# Minibinder variants against zinc finger protein ECU06_1150

The target is the zinc finger C2H2 protein ECU06_1150 from Encephalitozoon cuniculi.

Target sequence: MRCEWEGCQEEIGDNVRGHLLSHIEKDEEARCLWKDCARYGEAQASKHALLAHARRHTGERPFECHLCGKDYTRSDPLKKHLLRHEAVDSKNENLIRKIEYLGQLLAEYRRESLRIMNDIESIRYNIQAMSRKIAYETKGNKSSL

Starting binder sequence: GGREARRILREARQLRRDIQAVARAYPRNLRRIDRLEALLREVSADSNSGAAERKIREAQRINRKLARYLRDARRTRRNAKRLSSQ

All structures and binding outcomes described here are computed predictions, not measurements.

## 1. Mutant A23W + R74N

With A23W + R74N, the binder is less likely to bind, by the model, than the starting design, which remains the parent. In helix 1, binder W23 keeps alanine's contact with target M117 and also reaches I120 and R124. In helix 2, binder N74 trades salt bridges to target E108 and E112 for a hydrogen bond to E112 and contact with I116. Either the added bulk or the lost charge pairing could be responsible.

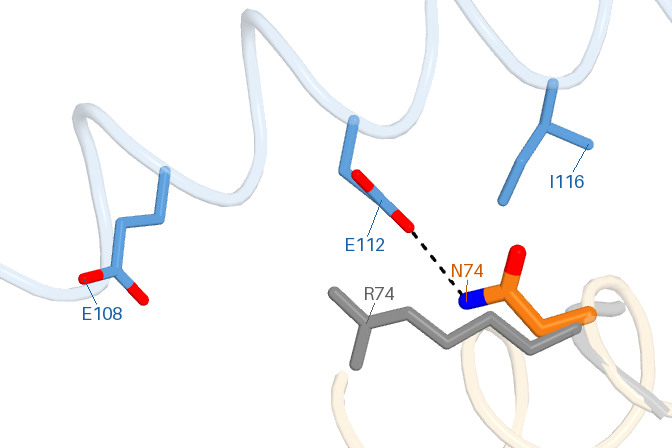
R74N with target E108, E112 and I116, showing the old side chain in gray, the new one in orange and target residues in blue. Each close-up shows one of several predicted models, with close polar atoms joined by dashes; a bond that most other predictions lack is treated as absent in the text.

## 2. Mutant I56V + A67Q

The helix 2 pair I56V + A67Q makes binding slightly more likely in the model, and this mutant becomes the parent. The shorter binder V56 stays against target K98 but exchanges I99 for L95. Binder Q67 only grazes target Y101, L105 and Y109, where alanine grazed Y109. The small gain cannot be assigned to either mutation.

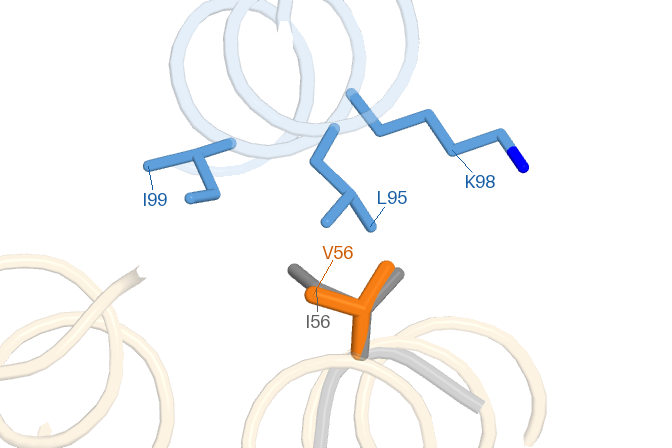
I56V beside target L95, K98 and I99.

## 3. Mutant R16E + Q60E + A80V

R16E + Q60E + A80V leaves the predicted likelihood of binding about the same, and the parent is retained. Two previously marginal binder positions gain polar contacts: E16 hydrogen-bonds to target Q128, and E60 forms a salt bridge with target K98. Binder V80 extends its packing from target I123 to I127 as well. Losses elsewhere, including the hydrogen bond from binder N29 to target S113, may offset these additions.

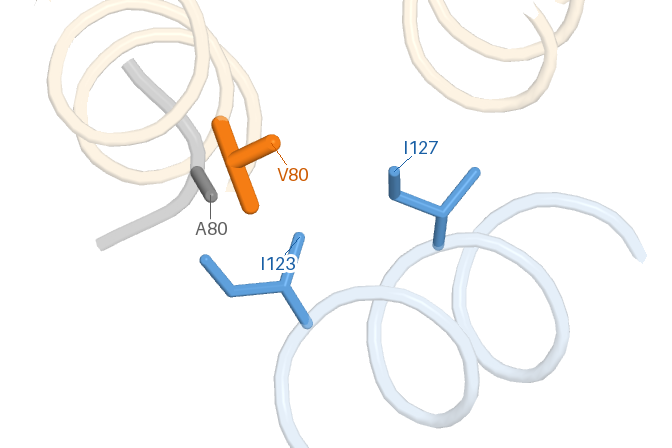
A80V with target I123 and I127.

## 4. Mutant Y26R + Q67A

Y26R + Q67A is modelled as less likely to bind and is dropped. Binder Y26 lies against target S113, L114 and M117, whereas arginine keeps only M117. Binder position 67 reverts to alanine, retaining just a glancing contact with target Y109. Losing the aromatic ring's broad packing surface is a plausible cost, but the reversion may also contribute.

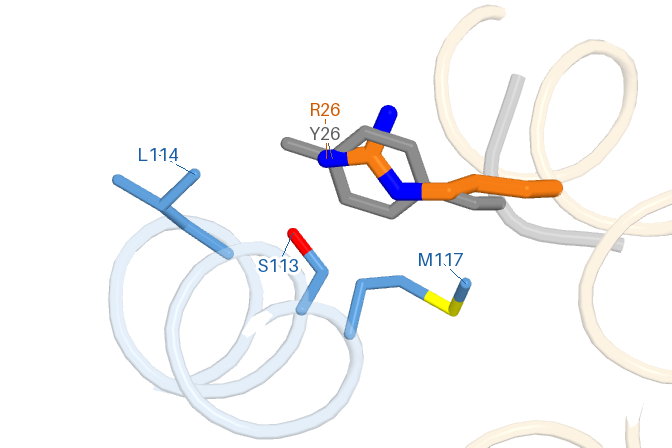
Y26R alongside target S113, L114 and M117.

## 5. Mutant T76F

The single mutation T76F slightly lowers the modelled chance of binding and is not kept. In helix 2, binder T76 brushes target I120, and the much larger phenylalanine only brushes I123. Meanwhile, binder I19 and A23 lose contact with target R124 and M117, respectively. The ring appears to disturb nearby packing without finding a snug site of its own.

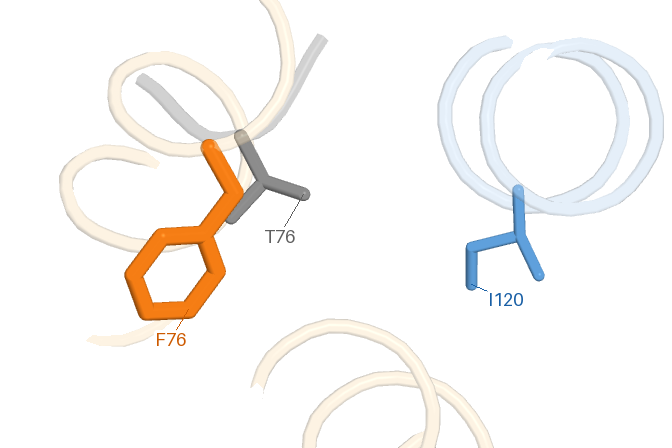
T76F near target I120.

## 6. Mutant A12W

A12W gives a mutant that the model finds less likely to bind, so the parent stands. Binder A12, in helix 1, sits at the edge of contact with target I127 and S131, while tryptophan packs against I127 and M130. Along the same helix, binder L9, I19 and A23 lose target S131, R124 and M117, respectively. This suggests that the bulky ring shifts how the helix lies.

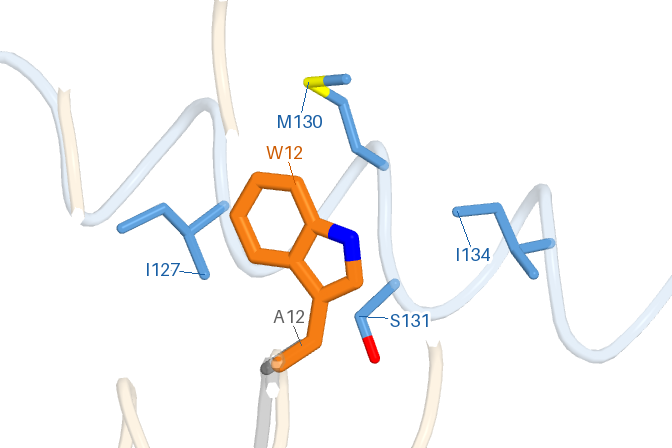
A12W among target I127, M130, S131 and I134.

## 7. Mutant I33E

With I33E in helix 1, the binder is more likely to bind, by the model, and this mutant becomes the parent. Binder I33 rests against target Y109 and R110. Glutamate preserves both contacts, reaches target L106 and adds a salt bridge to R110. It probably suits the site because its methylene groups can still pack while its carboxylate joins binder D34 and E37 around the target's positive charge.

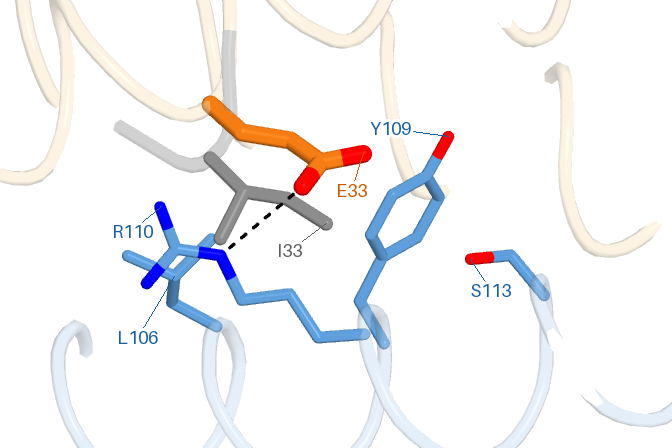
I33E with target L106, Y109, R110 and S113.

## 8. Mutant S47P + N48G

The loop mutations S47P + N48G make no appreciable difference to predicted binding and are not carried forward. Binder P47 replaces serine's hydrogen bond to target N92 with packing against N92 and I96. Binder N48 has no consistent target contact in the parent, and glycine merely skims target N92. The exchange of a polar contact for packing seems roughly even.

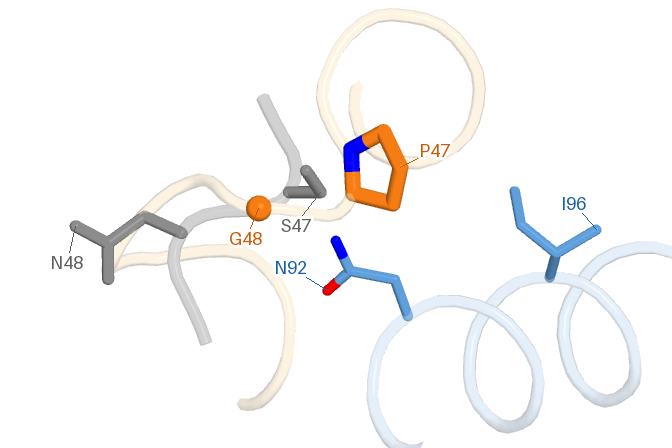
S47P + N48G beside target N92 and I96.

## 9. Mutant E33N

E33N makes the design far less likely to bind, according to the model, and the parent keeps its glutamate. Binder N33 still touches target L106, Y109 and R110, but a neutral hydrogen bond replaces the salt bridge to R110. Binder L36 also loses target L106. Together with I33E, this points to negative charge, perhaps aided by glutamate's longer reach, as the useful feature here.

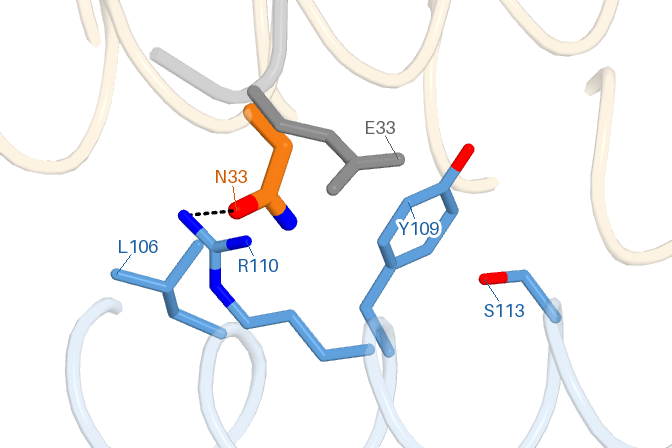
E33N with target L106, Y109, R110 and S113.

## 10. Mutant R16E + L36M + L40F

R16E + L36M + L40F is predicted to be about as likely to bind as the parent, which is retained. Binder position 16 leaves target I127 and S131 for a salt bridge with R124 and a hydrogen bond with Q128. Binder M36 keeps target L106, while binder F40 adds target G103 to I99 and L102. The loss of the salt bridge between binder D34 and target R110 may cancel any benefit.

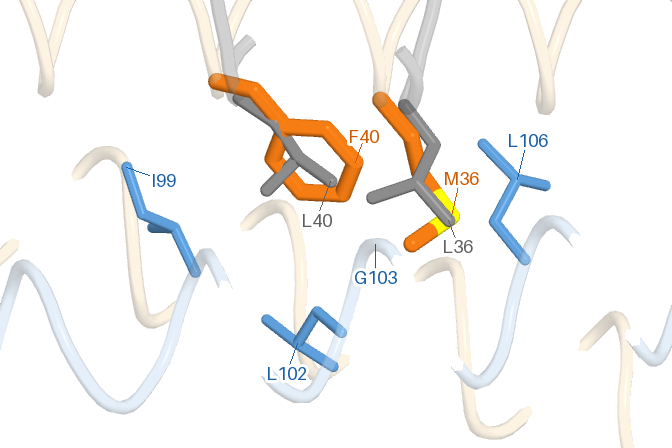
L36M + L40F against target I99, L102, G103 and L106.

## 11. Mutant A23T

A23T leaves the modelled chance of binding essentially unchanged and is not adopted. Binder A23 packs against target M117, whereas threonine makes only faint contact with M117, I120 and E121. Neighbouring binder V22 picks up target M117, which may explain why the mutation is tolerated.

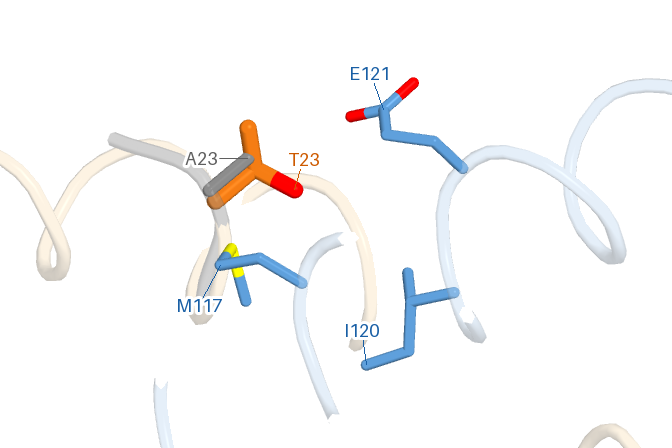
A23T near target M117, I120 and E121.

## 12. Mutant Y26R + S47P

Combining Y26R + S47P makes binding neither more nor less likely in the model, and the parent stays. Binder R26 keeps target M117 but loses S113. Binder P47 gives up the hydrogen bond to target N92 and lightly touches N92, L95 and I96. Y26R is thus not always costly, and the decline in mutant 4 may reflect Q67A or the different parent.

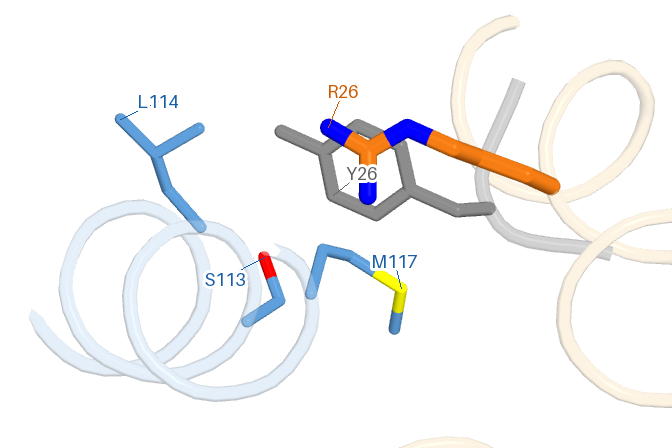
Y26R with target S113, L114 and M117.

## 13. Mutant R16E + A73L + K81E

R16E + A73L + K81E is slightly more likely to bind, by the model, and becomes the parent. Binder E16 again exchanges target I127 and S131 for R124 and Q128. In helix 2, binder L73 adds target S113 to alanine's contact with I116, while binder E81 largely withdraws from target I123. Fuller packing by leucine is a plausible contributor, since earlier mutants containing R16E show no gain, but its effect is not isolated.

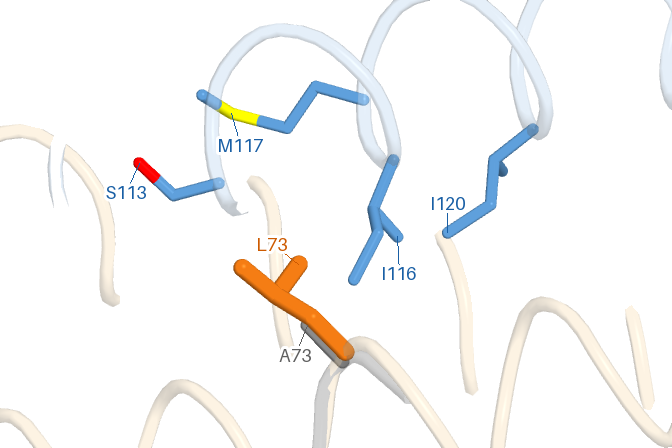
A73L among target S113, I116, M117 and I120.

## 14. Mutant A5R + L9R + Y69F

For A5R + L9R + Y69F, the computed likelihood of binding is about level with the parent's, and the mutations are not kept. Binder R5 forms a salt bridge with target E137, where alanine only skirted I134 and T138. Binder R9 retains target I134 but loses leucine's contacts with S131 and A135. Either ring at binder position 69 scarcely meets target Y109. The new charge pair may balance the reduced packing.

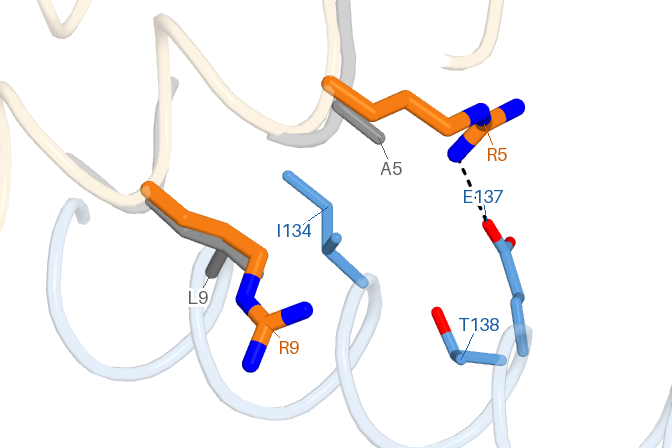
A5R + L9R with target I134, E137 and T138, with the old binder superimposed on the new pose.

## Final design and target preferences

The best design is mutant 13, which carries R16E + I33E + I56V + A67Q + A73L + K81E. By the model, it is far more likely to bind than the starting design, and its interface is predicted with confidence.

Final binder sequence: GGREARRILREARQLERDIQAVARAYPRNLRREDRLEALLREVSADSNSGAAERKVREAQRINRKLQRYLRDLRRTRRNAERLSSQ

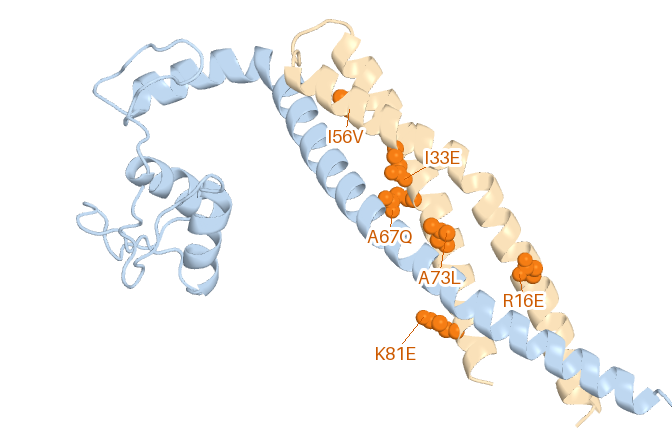
The whole final complex, with the target in pale blue, the binder in pale orange and side chains that differ from the start as orange spheres.

The predictions favor two binder helices laid along the target's long, largely hydrophobic helical face. Nonpolar binder I8, L9, L15 and I19 cover the stretch from target I120 to A135, while binder L36, L40, V43 and V56 cover target L95 to L106. Between them, binder L66, L70 and L73 meet target Y109 to I116.

The clearest predicted preference is for glutamate at binder position 33, pairing with target R110 alongside binder D34 and E37. Complementary charges also link binder E16, E53, R74 and R77 to target R124, K91, E112 and D119, respectively, although none is tested alone.

The predictions disfavor neutral isoleucine or asparagine at binder position 33, tryptophan at 12 and, mildly, phenylalanine at 76. A23W + R74N and Y26R + Q67A are also unfavorable as pairs. Overall, they favor matching the target's charges while preserving aliphatic packing, and avoiding large rings in place of small side chains.